Nanobody design against Salinicola formate dehydrogenase

The target was a formate dehydrogenase sequence from Salinicola, possibly a single domain of the protein.

Target sequence: MNDSGHGGPTTPLIKMVNQISANNLHHGDDAQAADLVAAHLKKFWARSMKRQIIDYAGTDGGELSPVSRLAIARLKTMSSTVKDWEETSDAG

Starting nanobody: QVQLVESGGGVVQTGDSLMLSCTVSGHLSSFAVMGWFRQTPRKQREFVAAIFSEDGITIYGNSVKGRFTVSRDNAKNMVYLRMNSLKPEDTAVYFCAVARGGSPFPTSESDYDYWGQGTQVTVSS

The site was mostly helical, combining the target's hydrophobic Pro12, Leu13, Met16, Ile20, Leu36, Phe44, Trp45 and Met49 with polar Gln19, Asn23, Asn24, His40 and Lys43. The 125-residue nanobody approached it mainly through CDR2 and CDR3. Numbering is sequential along each chain, with no antibody scheme applied. All structures and binding outcomes here were computed, and none was checked by experiment.

Round 1. G102M+F105V was predicted to bind far more weakly than the starting design. In the binder's CDR3, Gly102 had grazed the target's Phe44, while Phe105 had rested against Pro12, Leu13, Met16, Trp45 and Met49. The variant could not be placed reliably. Valine probably covered too little of that hydrophobic patch, though the two mutations could not be separated.

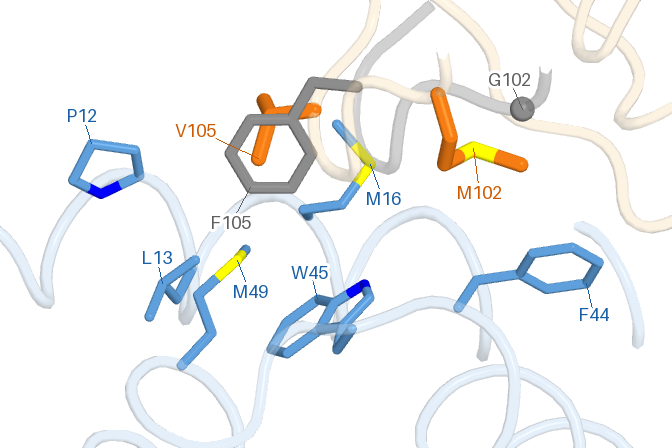
F105V and G102M, with old side chains in gray, new ones in orange, and target residues including Met16, Phe44 and Trp45 in blue. In every panel, a dashed line is a polar contact in that particular model; the description keeps to bonds found in a majority of the models.

Round 2. R100K was predicted to strengthen binding, and became the current lead. Neither arginine nor lysine at this CDR3 position held a steady contact with the target. The binder's Ile57 gained a contact with the target's Leu36, but how the mutation helped was unclear.

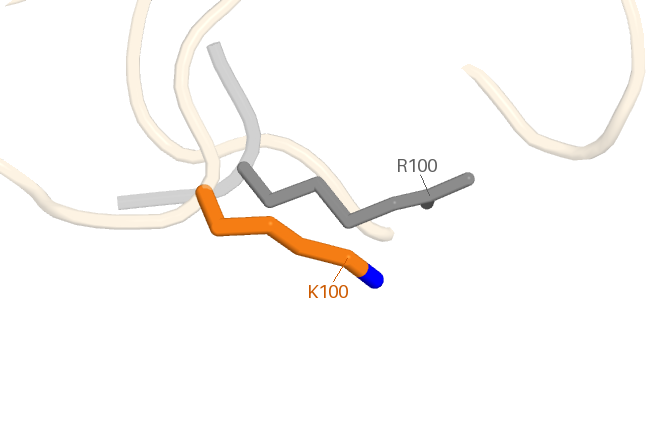
R100K, with no target residue near enough to be drawn.

Round 3. With D55T, the modelled interaction got much weaker. Asp55 in CDR2 had lain against the target's His40 and hydrogen-bonded to it, and the variant had no dependable pose. Threonine is shorter and uncharged, so it may have been a poor partner for the histidine.

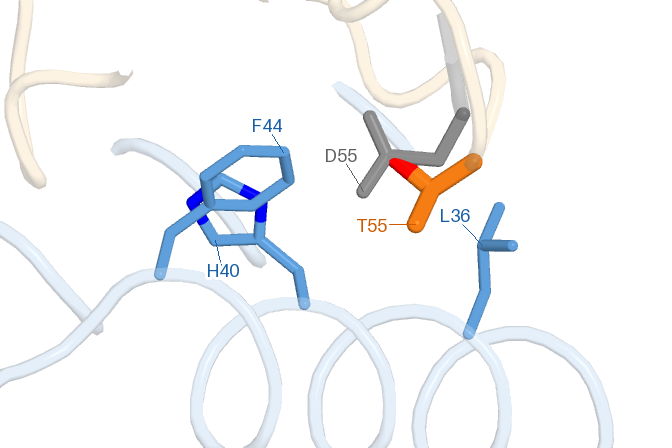
D55T beside the target's Leu36, His40 and Phe44.

Round 4. D55G+T58Y scored below the current lead. Gly55 gave up the hydrogen bond to the target's His40 and only brushed Leu36. Tyr58 lay against the target's Asn24, and its backbone hydrogen bond went there instead of to Asn23. Several new contacts, including a backbone bond from the binder's Pro104 to His40, apparently did not offset the losses, which included Phe105's hold on the target's Pro12 and Leu13.

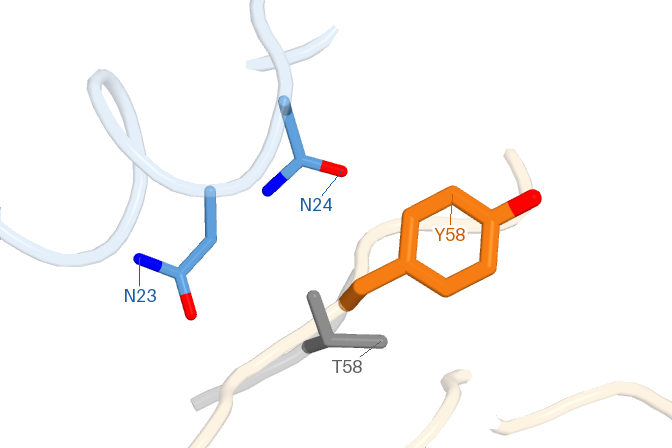
T58Y beside the target's Asn23 and Asn24.

Round 5. I57R+F105P was far less likely to bind, by the model. Ile57 in CDR2 had nestled among the target's Ile20, Asn24, Leu36 and His40. Arginine brought a charge to that partly hydrophobic spot, while proline removed the aromatic ring at binder position 105. Either could explain why no reliable pose emerged.

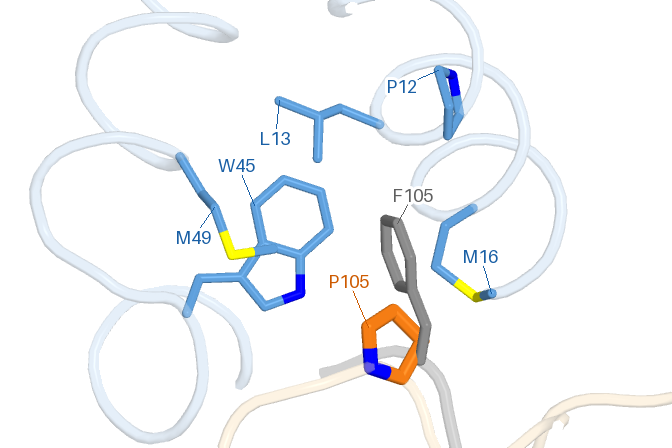
F105P laid onto the earlier design's pose, near the target's Leu13, Met16 and Trp45.

Round 6. G102V was predicted to weaken binding. Valine made fuller contact with the target's Phe44 than glycine had, so extra contact alone was not enough. The CDR3 loop may have needed glycine's small size or backbone freedom.

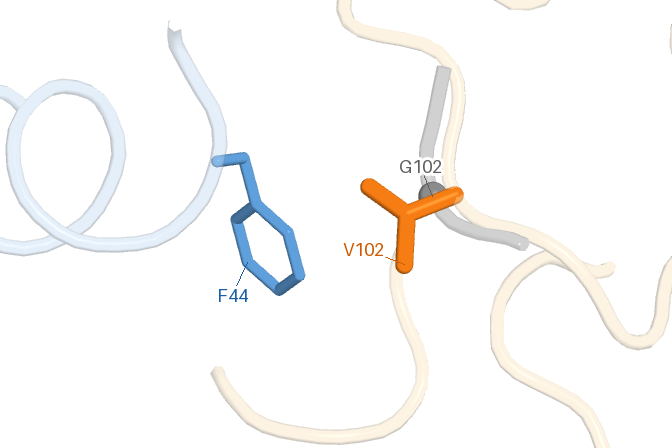
G102V beside the target's Phe44.

Round 7. F105Y scored far below the current lead. Tyrosine kept the contact with the target's Met16 but lost Pro12, Leu13, Trp45 and Met49, and the binder's Ile59 also came away from Met16. The added hydroxyl was probably hard to accommodate in so nonpolar a patch.

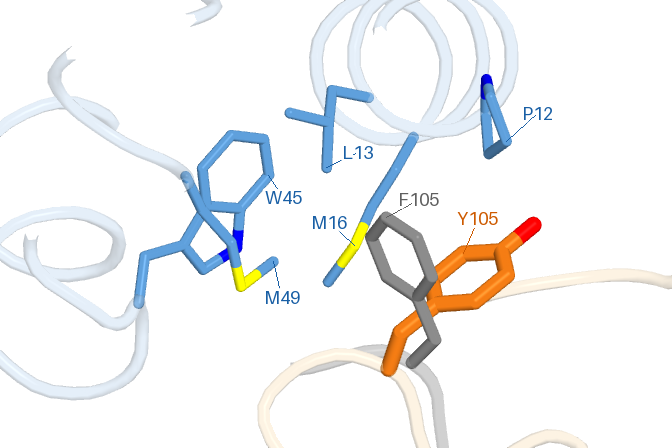
F105Y with the target's Pro12, Leu13, Met16, Trp45 and Met49.

Round 8. F52L was predicted to bind much more weakly. Phe52 in CDR2 had sat against the target's His40 and Phe44, and with leucine the complex could not be modelled with confidence. Those two rings appeared to favor a broad aromatic partner over a branched aliphatic one.

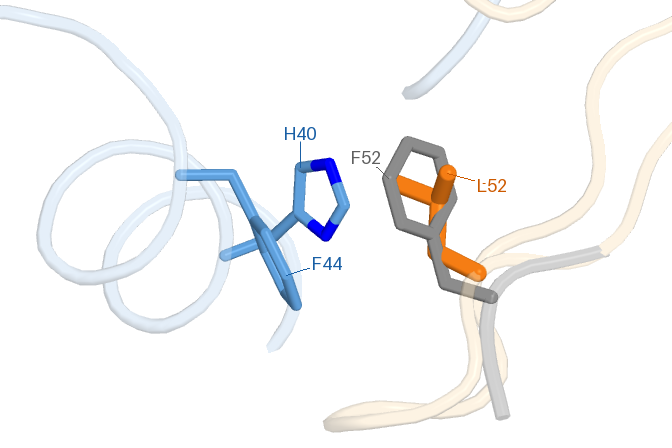
F52L laid onto the earlier design's pose, beside the target's His40 and Phe44.

Round 9. P104M made the modelled interaction far weaker. Pro104 in CDR3 had fitted against the target's Trp45 and Met49, whereas the variant had no trustworthy placement. Methionine is also hydrophobic, but may have been too long for the space.

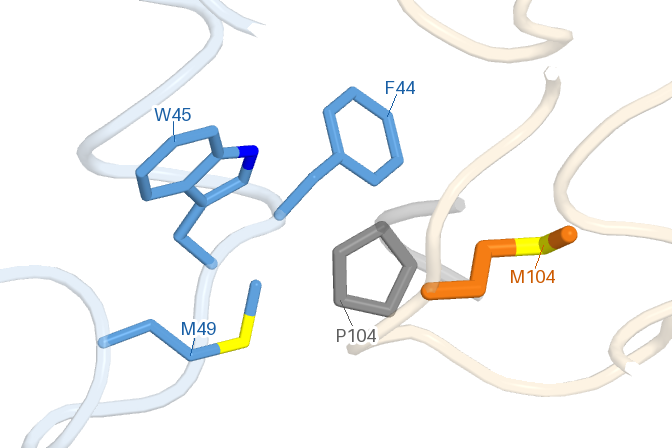
P104M near the target's Phe44, Trp45 and Met49.

Round 10. By the model, I57L was much less likely to bind. The isoleucine's contacts with the target's Ile20, Asn24, Leu36 and His40 gave way to an uncertain pose. Leucine has the same size and similar hydrophobicity, which suggested that the exact shape of the side chain mattered.

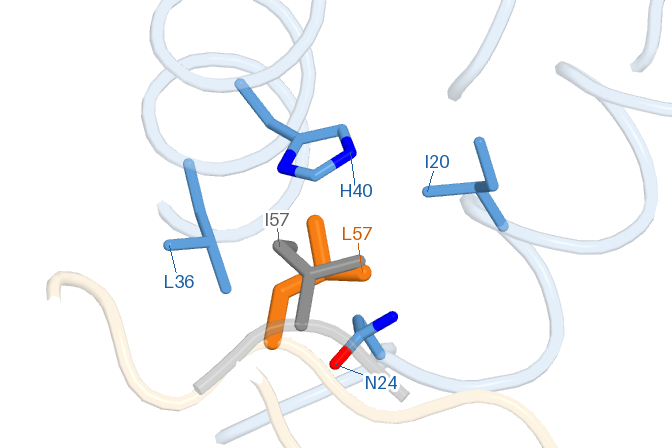
I57L among the target's Ile20, Asn24, Leu36 and His40.

Round 11. G102L was predicted to weaken binding sharply. Where glycine had skimmed the target's Phe44, leucine left no reliable pose. The drop was larger than with valine, consistent with little room for bulk at this point in the loop.

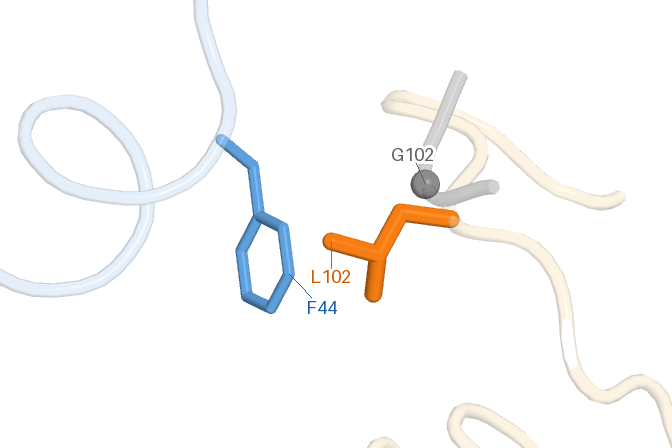
G102L beside the target's Phe44.

Round 12. F105M scored well below the current lead, a large drop. The binder lost its settled position, leaving no dependable counterpart to the ring's contacts with the target's Pro12, Leu13, Met16, Trp45 and Met49. A flexible hydrophobic chain seemed unable to stand in for a rigid, flat ring.

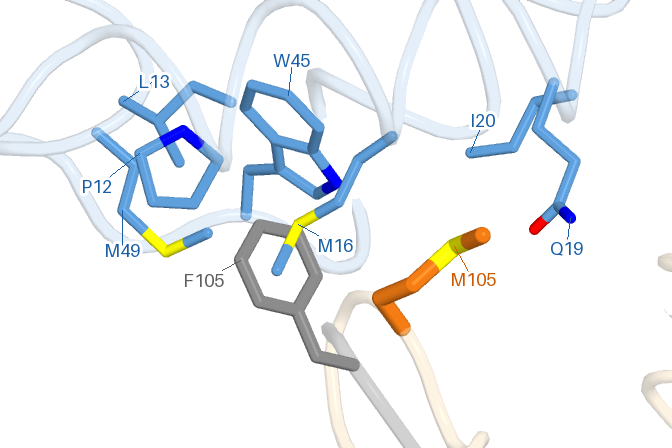
F105M with target residues including Leu13, Met16, Trp45 and Met49.

Round 13. I59W was predicted to bind far more weakly. Ile59 in CDR2 had leaned on the target's Met16, and the tryptophan variant could not be positioned with confidence. The large indole probably crowded the target helix.

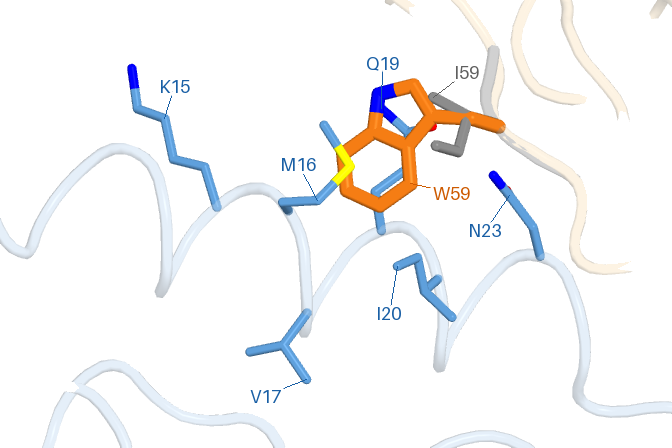
I59W laid onto the earlier design's pose, near the target's Met16, Gln19, Ile20 and Asn23.

Round 14. The modelled interaction got much weaker with I57T+F105L. Threonine put a hydroxyl where the binder's Ile57 had met the target's Ile20 and Leu36, and leucine replaced the ring that had spanned Met16 and Trp45. No dependable pose remained, and either loss of hydrophobic surface could have been responsible.

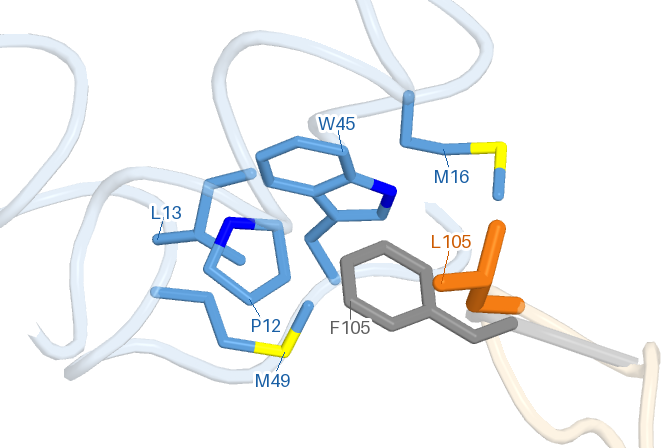
F105L laid onto the earlier design's pose, near the target's Leu13, Met16 and Trp45.

Round 15. I57V+F105L also scored far below the current lead, although it kept a pose. Val57 still touched the target's Leu36 and His40 but no longer reached Ile20 or Asn24, and Leu105 retained only Met16. Both smaller side chains apparently left parts of the site uncovered.

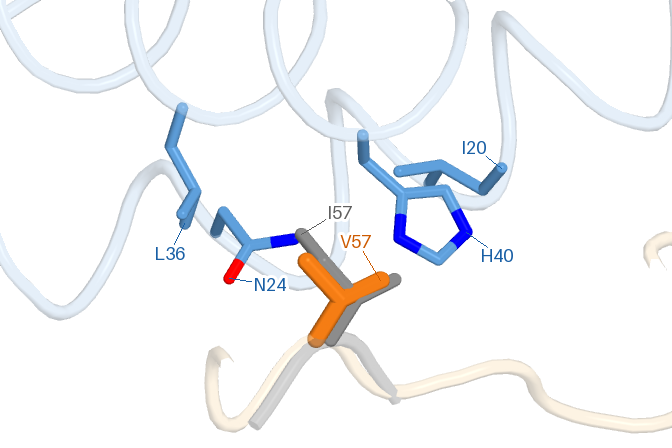
I57V with the target's Ile20, Asn24, Leu36 and His40.

Round 16. T58L was predicted to bind more tightly, and replaced the current lead. This CDR2 residue's backbone hydrogen bond moved from the target's Asn23 to Asn24, and the binder's framework Lys65 gained a contact with Ala22. The binder's Phe105 traded Pro12 and Leu13 for Gln19 and Ile20, while Ile59 left Met16. The leucine side chain made no clear contact, so any benefit may have come from a shift in how the binder sat.

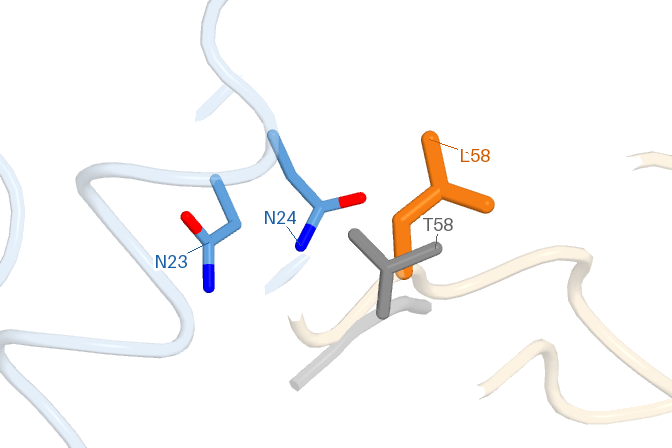
T58L beside the target's Asn23 and Asn24.

Round 17. I59V+P104A was more likely to bind, by the model, and was carried forward as the current lead. Ile59 had rested on the target's Ile20, whereas valine only brushed Gln19, Ile20 and Asn23. Ala104 kept proline's contacts with Trp45 and Met49. The binder's Phe105 returned from Gln19 and Ile20 to Pro12 and Leu13, and its Pro106 reached Met16. Smaller side chains may have let CDR3 settle better, but neither mutation was tested alone.

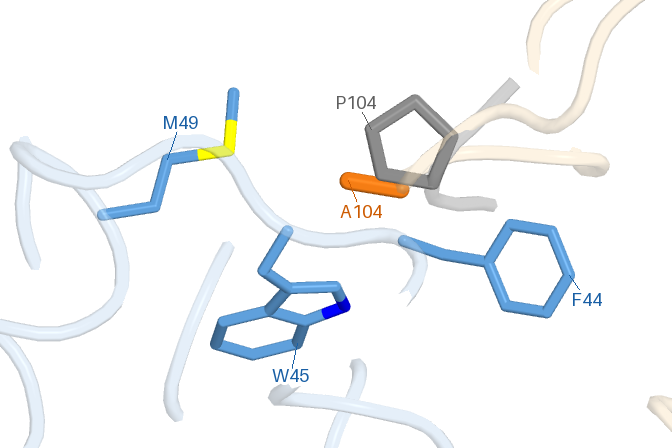
P104A near the target's Phe44, Trp45 and Met49.

Round 18. F52E+I57H was predicted to weaken binding greatly. Glutamate removed the binder's ring from the target's His40 and Phe44, and histidine put a polar ring beside Ile20 and Leu36. The variant could not be placed reliably, plausibly because both nonpolar contacts had been given up at once.

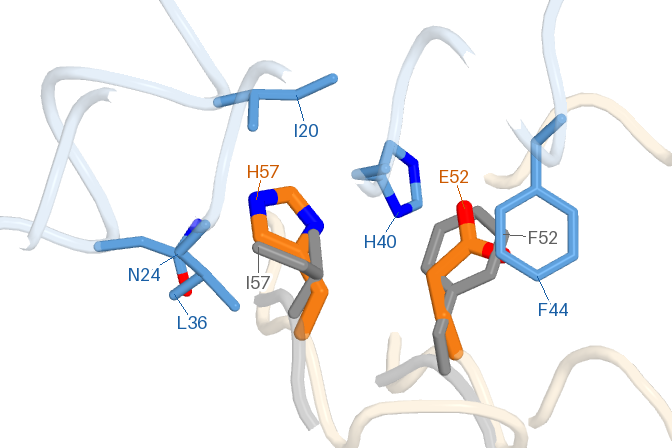
I57H and F52E laid onto the earlier design's pose, near the target's Ile20, Leu36, His40 and Phe44.

Round 19. L58T+G101K scored about level with the current lead, which was retained. The backbone bond from binder position 58 went back from the target's Asn24 to Asn23, and Val59 replaced Pro106 against the target's Met16. Position 101 in CDR3 had no steady contact before or after. Either asparagine seemed a workable partner in this background.

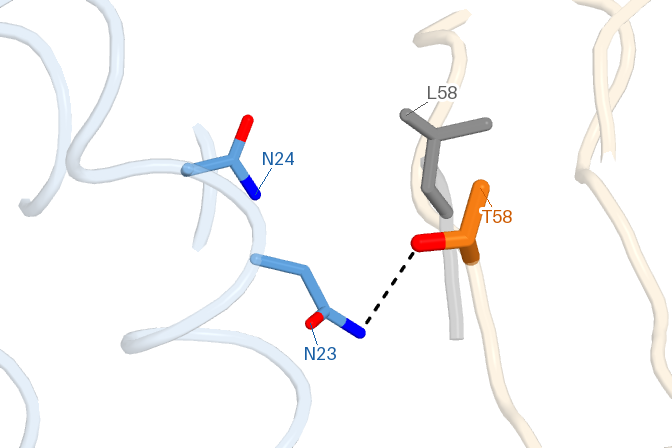
L58T beside the target's Asn23 and Asn24.

The best design came from round 17 and carried T58L+I59V+R100K+P104A. It had a confidently modelled interface and was predicted to bind far more tightly than the start.

Final nanobody: QVQLVESGGGVVQTGDSLMLSCTVSGHLSSFAVMGWFRQTPRKQREFVAAIFSEDGILVYGNSVKGRFTVSRDNAKNMVYLRMNSLKPEDTAVYFCAVAKGGSAFPTSESDYDYWGQGTQVTVSS

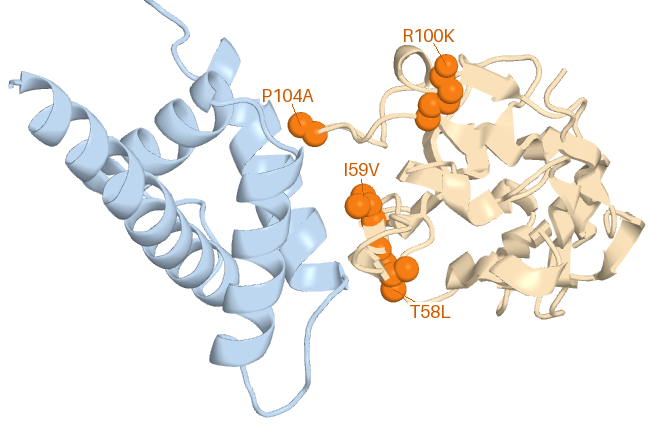
The final complex, with the target in pale blue, the binder in pale orange and the side chains that differ from the start as orange spheres.

The predictions favored a binder with three closely fitted hydrophobic side chains: Phe52 against the target's His40 and Phe44, Ile57 among Ile20, Asn24, Leu36 and His40, and Phe105 over Pro12, Leu13 and Met16. Even conservative replacements at these positions scored far lower. On the polar side, the model favored Asp55 hydrogen-bonded to the target's His40. The best design also had a salt bridge from Glu54 to the target's Lys43 and a backbone bond from Tyr60 to Gln19, though neither binder residue was varied.

Around those anchors, the predictions favored compact residues in the binder: glycine at 102, alanine or proline at 104 beside the target's Trp45 and Met49, and valine or isoleucine at 59. Position 58 bonded through its backbone and accepted leucine or threonine, and lysine at 100 was preferred to arginine without touching the target. The changes to avoid, by the model, were added bulk at 59, 102 or 104, loss of the aspartate at 55, and added polarity or altered shape at 52, 57 or 105.